The target is chorismate mutase from Actinomycetes.

Target sequence: MPSVRAVRGATTVAEDTPRHIAAATRALVAELLVRNGLEREAVISLLFTCSPDLTSDTPALALREEGWEVPALCAADTAWAGAPGRTVRVLAHVTSFGPLAPVYLGDSAPTRPAQSPA

Starting binder sequence: DELPRRAAEMGQKTLRAARPGSEESVEKVRNHAELVAFIAGDLSLDQKRKLLKGLEEVRKGAEGMPEAAEIMDKILAMLERAIKEDEEAENN

Predicted structure:
């Protein structure tokens, strides 16, 4: 019998625009599911958080526009001096027979000033 | 690149576990097709082509299971249409 389990993920967003937030959110969820062998039916709920500098849209809305009927909520991250910017995080509750691995898409090259010497 | 490959692998596992006449097997194939539709909206043209090729192999596993085959044929057709639309958009 499968049990309820939680799995986390995060991704960076290149710009604070609805298009970039939606694309990053979709990629994060897709990878979370595919890497853990989870089909859509396994997902019970999704809780997203956004860093404070992402203000143009919410990740939960992006999923609803794709016809997903999974309960989802978006909250703001706590703002603090060391907090990374332009980040969407997710906590997913799913049914699963086995352990799950978190997914972090921070290896996508964020747009950083390439002029940083060294 | 990895996402199309992994999605096709999930489909292969689903079809390998499927049993003819099983309503549960058909529902699992349907759920996989819904996942494919979800990820396709985020794929580049090249990634869609890779997914289509992988899913054509998955479709072979549905031979002998008419309901599963019908589901796979619908998702293949959707992906082919999405590819054609992307190709037309690049030509305009």
């Amino acid at each position: 019998m499968p049990s309820v389990r939680a799995v986390r993920g995060a991704t960076t967003v290149a710009e604070d625009t609805p298009r970039h937030i939606a694309a990053a959110t979709r990629a994060l969820v897709a990878e979370l599911l595919v890497r853990n062998g989870l089909e859509r039916e396994a997902v019970i709920s999704l809780l997203f958080t956004c860093s404070p500098d992402l203000t143009s849209d919410t990740p939960a809305l992006a999923l609803r526009e794709e016809g997903w009927e999974v309960p989802a909520l978006c909250a703001a991250d706590t703002a603090w001096a060391g907090a990374p910017g332009r980040t969407v995080r997710v906590l997913a509750h799913v049914t699963s027979f086995g352990p799950l691995a978190p997914v972090y898409l921070g290896d996508s090259a964020p747009t950083r000033p390439a002029q940083s010497p060294a | 690149d990895e996402l199309p490959r992994r999605a096709a692998e999930m489909g292969q596992k689903t079809l390998r576990a499927a049993r003819p006449g099983s309503e549960e097997s058909v529902e699992k194939v349907r759920n996989h097709a819904e996942l494919v539709a979800f990820i396709a909206g985020d794929l580049s043209l090249d990634q869609k082509r890779k997914l289509l090729k992988g899913l054509e192999e998955v479709r072979k596993g549905a031979e002998g299971m008419p309901e599963a085959a019908e589901i796979m044929d619908k998702i293949l057709a959707m992906l082919e249409r999405a590819i054609k639309e992307d190709e037309e958009a690049e030509n305009n």

All structures and mutation effects described here were computed, and none was measured by experiment.

## Step 1: Position 34

Glu34 to Asn in the binder gave a worse predicted binder than the starting design. Glu34, on helix 2, had formed a salt bridge with the target's Arg40. The variant could not be placed reliably, but losing that charge pair may have been costly in this sequence.

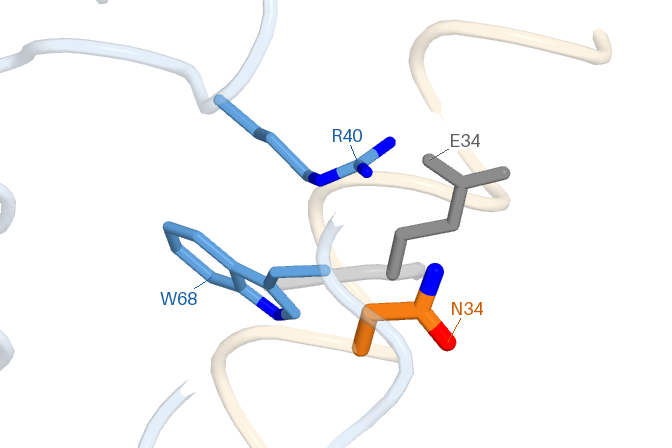
Glu34 to Asn, with the old side chain gray, the new one orange, and target residues Arg40 and Trp68 blue. Dashes in these pictures mark polar contacts in a single prediction; the description keeps to bonds found in a majority of the models.

## Step 2: Position 3

In the model, Leu3 to Ile left the interface about as strong as before, and leucine was kept. On helix 1, Leu3 lay against the target's Glu31 and Val34. A similarly sized aliphatic group could plausibly do the same, although the variant's placement was uncertain.

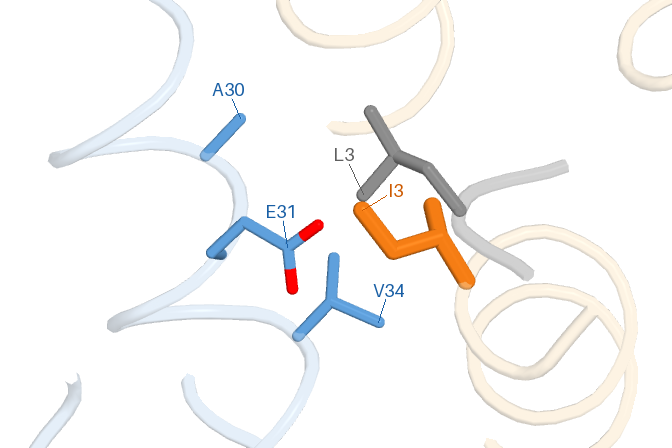
Leu3 to Ile, with target residues Ala30, Glu31 and Val34.

## Step 3: Position 38

The binding prediction for Phe38 to Tyr was a loss. From helix 2, Phe38 nestled among the target's Arg26, Val29, Ala30, Leu63, Glu66 and Trp68. No dependable complex emerged with tyrosine, whose hydroxyl may have lacked room or a hydrogen-bonding partner there.

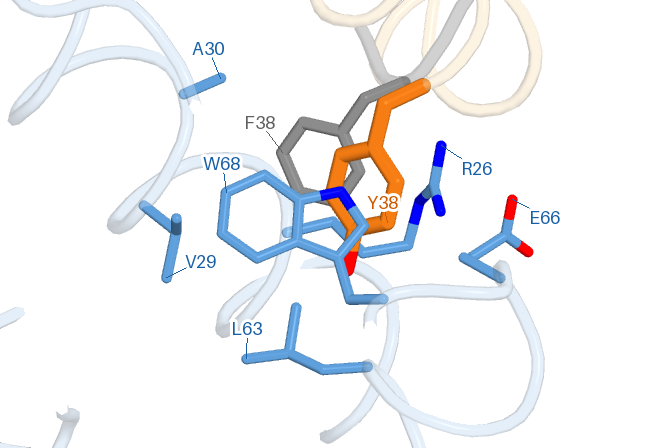
Phe38 to Tyr, overlaid on the earlier pose, with target residues including Val29, Leu63 and Trp68.

## Step 4: Position 38

The Phe38 to Gln variant was predicted to perform worse than the best design so far. Its contacts were unresolved, but a flexible, polar amide would be a poor substitute for a flat hydrocarbon ring against the target's Val29, Leu63 and Trp68.

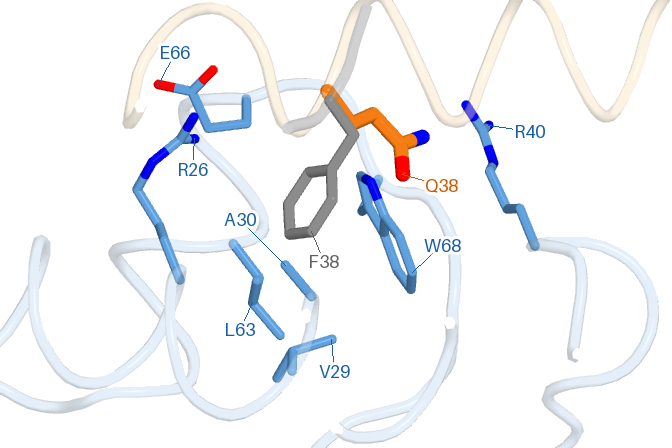
Phe38 to Gln, overlaid on the earlier pose, with target residues including Val29, Leu63 and Trp68.

## Step 5: Position 6

With Arg6 to Glu, computed binding deteriorated. Arg6, on helix 1, had rested on the target's Val34. The variant had no well-defined binding mode; the shorter glutamate may have covered the valine less well, or been repelled by the target's nearby Glu31.

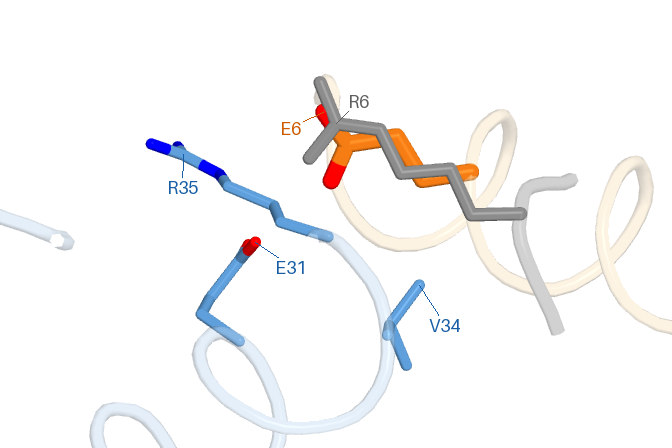
Arg6 to Glu, with target residues Glu31, Val34 and Arg35.

## Step 6: Position 10

Predicted binding strength for Met10 to Arg was lower than for the best design so far. Met10 had stretched from helix 1 across the target's Val34 and loop residues Gly37, Leu38 and Glu39. Arginine could not be positioned with confidence, and its charge probably suited this close packing poorly.

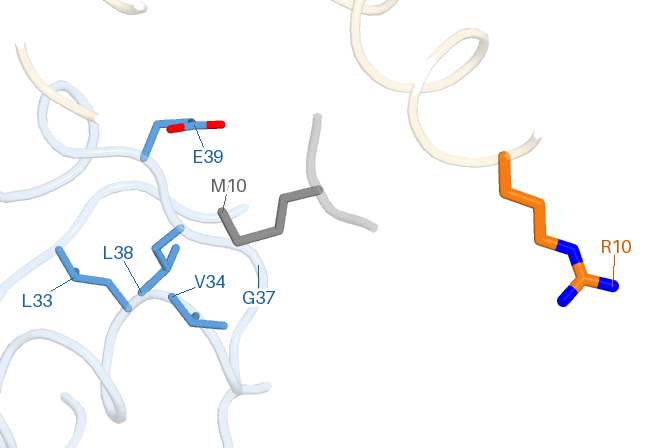
Met10 to Arg, overlaid on the earlier pose, with target residues including Val34, Gly37 and Leu38.

## Step 7: Positions 10 and 38

Met10 to Phe together with Phe38 to Lys made a worse binder in the prediction. One mutation put a rigid ring beside the target's loop, and the other put a charge where phenylalanine had met Leu63 and Trp68 of the target. The new geometry was uncertain, and their effects could not be separated.

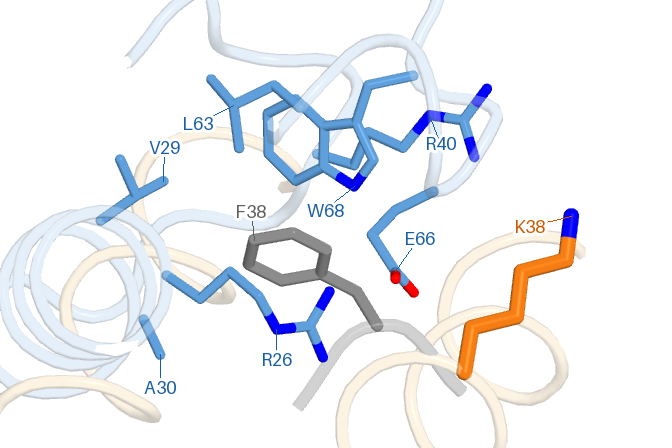
Phe38 to Lys, overlaid on the earlier pose, with target residues including Leu63, Glu66 and Trp68.

## Step 8: Positions 3 and 34

The model indicated that Leu3 to Asn with Glu34 to Trp weakened the interface. The pair removed both a nonpolar partner for the target's Val34 and the charge that had paired with its Arg40. Either loss could have mattered, and no trustworthy structure showed what replaced them.

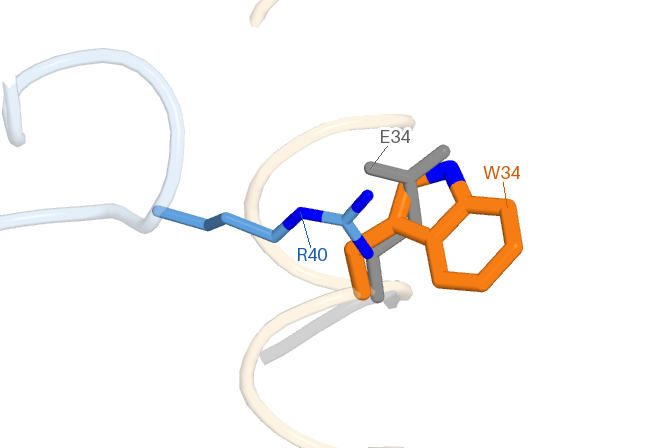
Glu34 to Trp, overlaid on the earlier pose, with target residue Arg40.

## Step 9: Position 7

For Ala7 to Tyr, the computed result was a loss of binding. Ala7, on helix 1, had only grazed the target's Val34. The variant's arrangement remained unclear, but a large ring may have crowded a space that accommodated a methyl group.

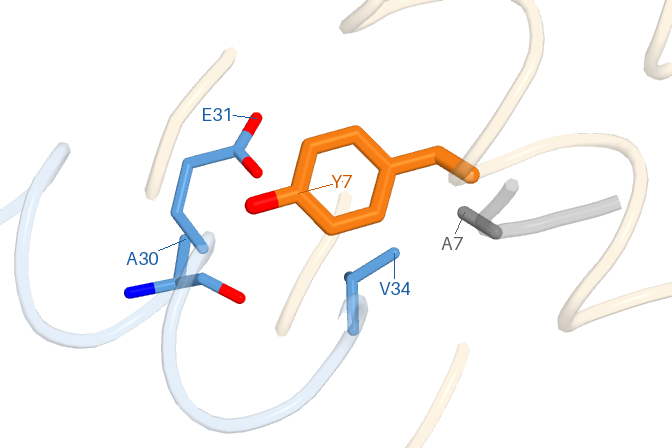
Ala7 to Tyr, with target residues Ala30, Glu31 and Val34.

## Step 10: Positions 41 and 42

The variant combining Gly41 to Gln and Asp42 to Gln performed worse in the model than the best design so far. On helix 2, Gly41 had made no consistent contact, whereas Asp42 had lain against the target's Arg26 and formed a salt bridge with it. With no reliable placement for the glutamines, the contacts did not establish a cause.

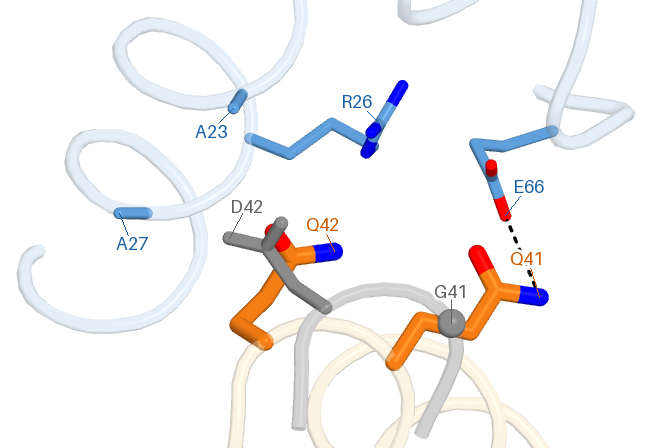
Gly41 to Gln and Asp42 to Gln, with target residues Ala23, Arg26, Ala27 and Glu66.

## Step 11: Position 6

On changing Arg6 to Phe, predicted binding declined. A ring might in principle have covered the target's Val34 as arginine had, but no convincing complex was obtained. Taken with the glutamate result, this suggested that arginine's reach or positive charge mattered.

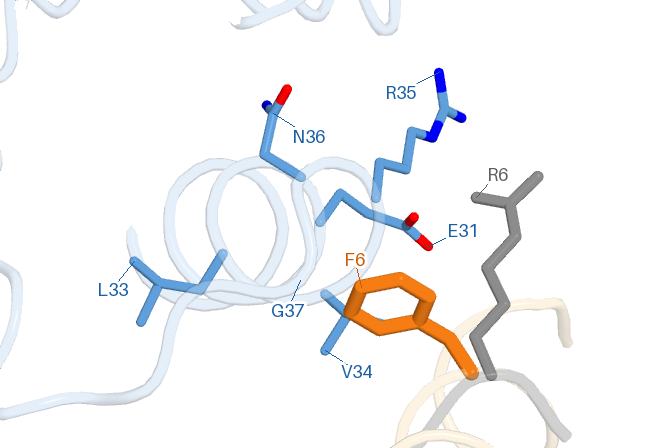
Arg6 to Phe, overlaid on the earlier pose, with target residues including Glu31, Val34 and Arg35.

## Step 12: Position 3

Modelled affinity for Leu3 to Met seemed lower than for the best design so far, which was still the starting sequence. Methionine's contacts could not be assigned. Since isoleucine had been tolerated, the target's surface at Glu31 and Val34 may prefer a compact, branched side chain.

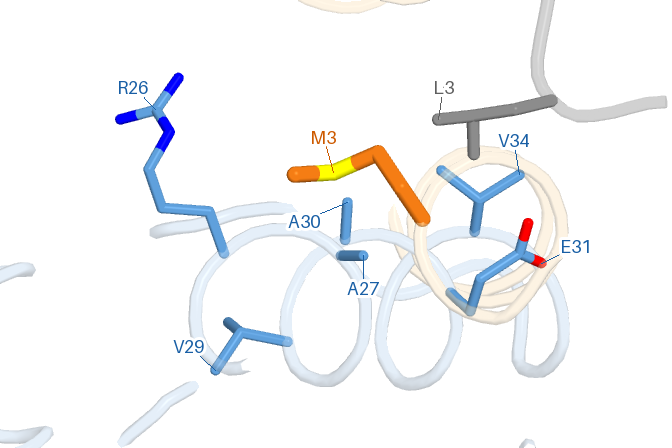
Leu3 to Met, overlaid on the earlier pose, with target residues including Ala30, Glu31 and Val34.

## Step 13: Position 42

Asp42 to Ile gave a far better predicted binder and was carried forward. The salt bridge to the target's Arg26 disappeared, but isoleucine still leaned on that residue and also reached the adjacent Ala27. Nonpolar packing against an alanine and the hydrocarbon stem of arginine was apparently worth more than the charge pair, which must compete with water.

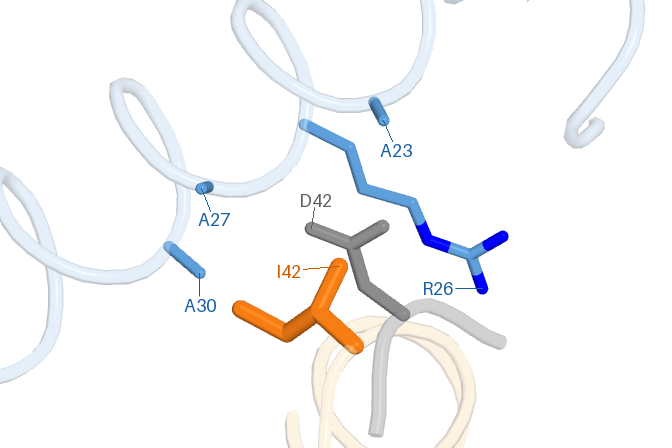
Asp42 to Ile, with target residues Ala23, Arg26, Ala27 and Ala30.

## Step 14: Position 34

According to the model, Glu34 to Asn, now made alongside Ile42, greatly strengthened the interface, and it was retained. In the Ile42 design, Glu34 had merely brushed the target's Arg40. Asn34 settled against Arg40, made a backbone hydrogen bond with it, and also hydrogen-bonded to the target's Glu41.

Elsewhere, the binder's Leu3, Asn31 and Leu35 gained contacts with the target's Ala30, Glu39 and Val34, respectively. Asn31 lost its hydrogen bond to Glu41, and Phe38 lost its packing and backbone hydrogen bond with the target's Arg26.

The same mutation had been unfavorable in step 1. A likely difference was that there was no longer a salt bridge to sacrifice, leaving the benefit of a neutral amide able to sit beside both a basic and an acidic residue.

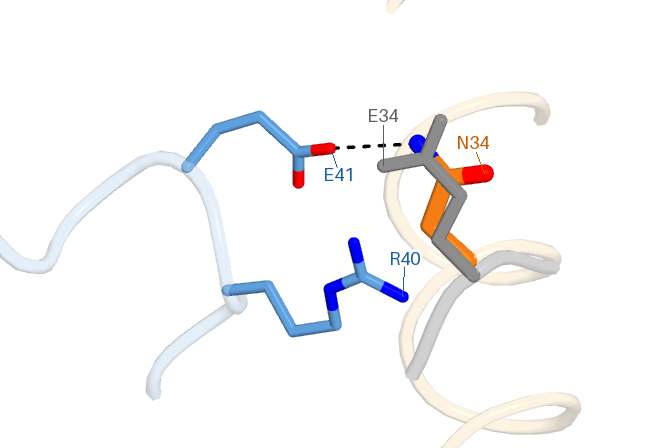
Glu34 to Asn, with target residues Arg40 and Glu41.

## Step 15: Positions 34 and 41

The prediction for Asn34 to His with Gly41 to Leu was a large loss of binding. Histidine kept a hydrogen bond to the target's Glu41 and lay against it, but gave up both interactions with Arg40. Leucine pressed on the target's Glu66, which glycine had scarcely reached. Meanwhile, the binder's Phe38 lost contact with the target's Leu33 and Glu66, and its Leu3 with the target's Ala30. The added bulk may have shifted the binder, though neither mutation could be blamed alone.

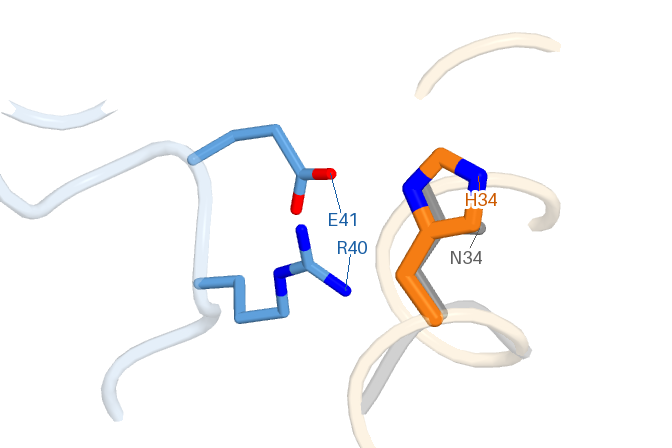
Asn34 to His, with target residues Arg40 and Glu41.

## Step 16: Positions 28 and 39

The variant with Lys28 to Arg and Ile39 to Pro was expected to perform far worse than the best design so far. Both original residues had made only glancing contacts from helix 2, Lys28 with the target's Glu39 and Ile39 with its Ala30 and Val34. Proline lacks a backbone amide hydrogen and may have distorted the helix beside Phe38, but the complex was poorly defined and neither mutation was tested separately.

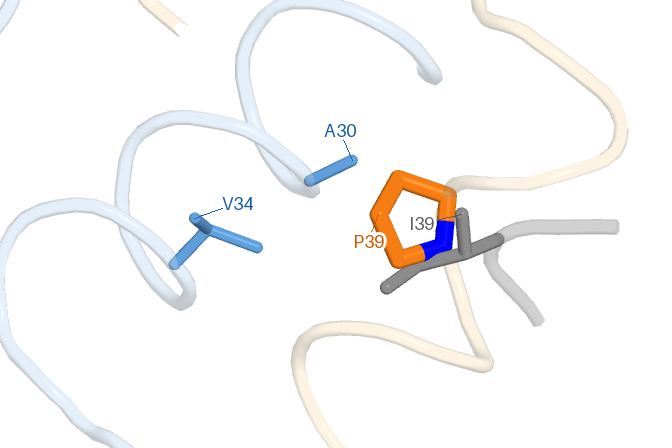
Ile39 to Pro, with target residues Ala30 and Val34.

## Step 17: Positions 39 and 42

With Ile39 to Val and Ile42 to Val, computed binding improved over the best design so far, and both were kept. Val39 skimmed the target's Ala30 and Val34, and Val42 sat against its Arg26, Ala27 and Ala30, just as the isoleucines had in the preceding design. The unchanged contacts did not explain the gain or show which mutation supplied it.

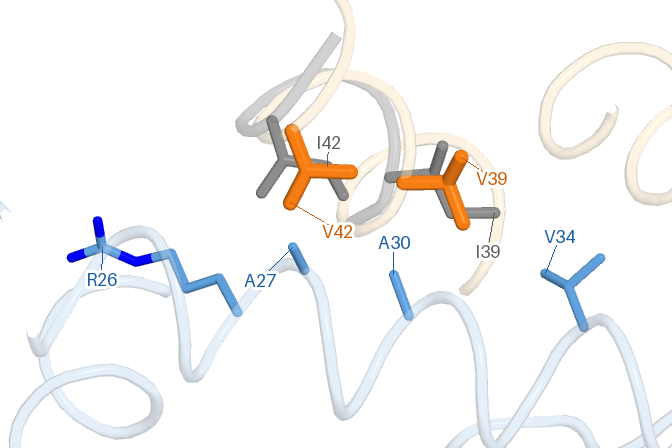
Ile39 to Val and Ile42 to Val, with target residues Arg26, Ala27, Ala30 and Val34.

## Step 18: Positions 3 and 38

Predicted binding strength for Leu3 to Arg with Phe38 to Tyr was far lower than for the best design so far. Leu3 had covered the target's Ala30, Glu31 and Val34, while Phe38 had been enclosed by its Arg26, Val29, Ala30, Leu33, Arg40, Leu63, Glu66 and Trp68. The variant found no clear placement, perhaps because polar groups had entered two sites suited to hydrocarbon.

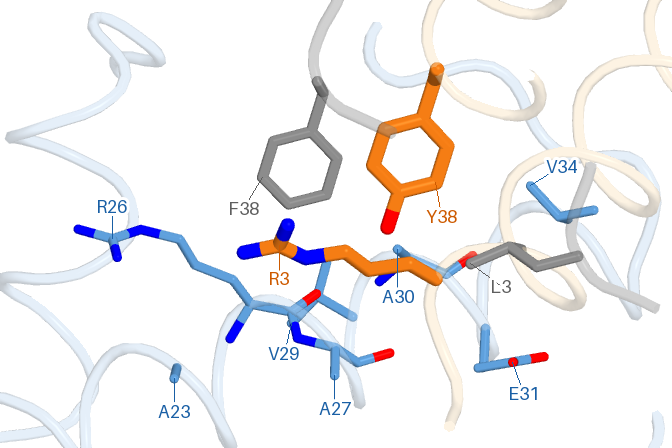
Leu3 to Arg and Phe38 to Tyr, overlaid on the earlier pose, with target residues including Arg26, Ala30 and Val34.

## The resulting design and the target's preferences

The best design overall came from step 17. It carried Glu34 to Asn, Ile39 to Val and Asp42 to Val, had a confidently modelled interface, and was predicted to bind far better than the start.

Final binder sequence: DELPRRAAEMGQKTLRAARPGSEESVEKVRNHANLVAFVAGVLSLDQKRKLLKGLEEVRKGAEGMPEAAEIMDKILAMLERAIKEDEEAENN

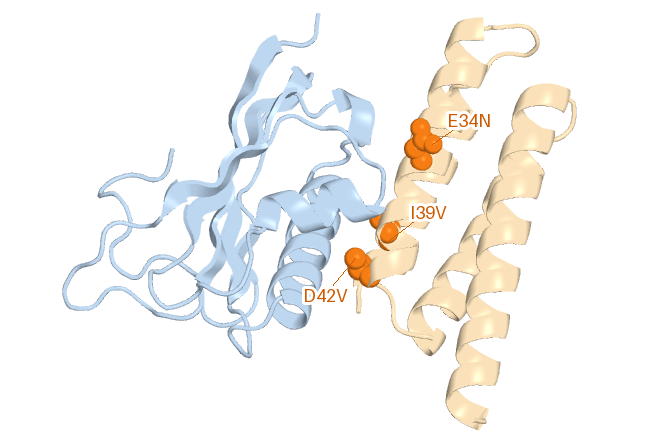
The whole final complex, with the target pale blue, the binder pale orange, and side chains that differ from the start as orange spheres.

The predictions favored a mostly nonpolar face built from two binder helices. On helix 2, they preferred phenylalanine at position 38, in the pocket lined by the target's Val29, Leu33, Leu63 and Trp68. Position 42 called for a branched aliphatic residue against the target's Arg26, Ala27 and Ala30, and valines at 39 and 42 together did best. Leu35 covered the target's Leu33 and Val34. At the polar edge, Asn31 met the target's Glu39 and Glu41, and Asn34 hydrogen-bonded with its Arg40 and Glu41, although Asn34 was favored only once position 42 was nonpolar.

On helix 1, the predictions favored leucine or isoleucine at position 3, arginine at 6 and methionine at 10, gathered around the target's Val34, with alanine preferred over tyrosine at 7. They argued against polar groups at 38, methionine at 3, glutamate or phenylalanine at 6, and arginine at 10. Polar residues at 3, aromatic rings at 34, proline at 39 and larger residues at 41 also appeared best avoided, though that evidence came only from paired mutations.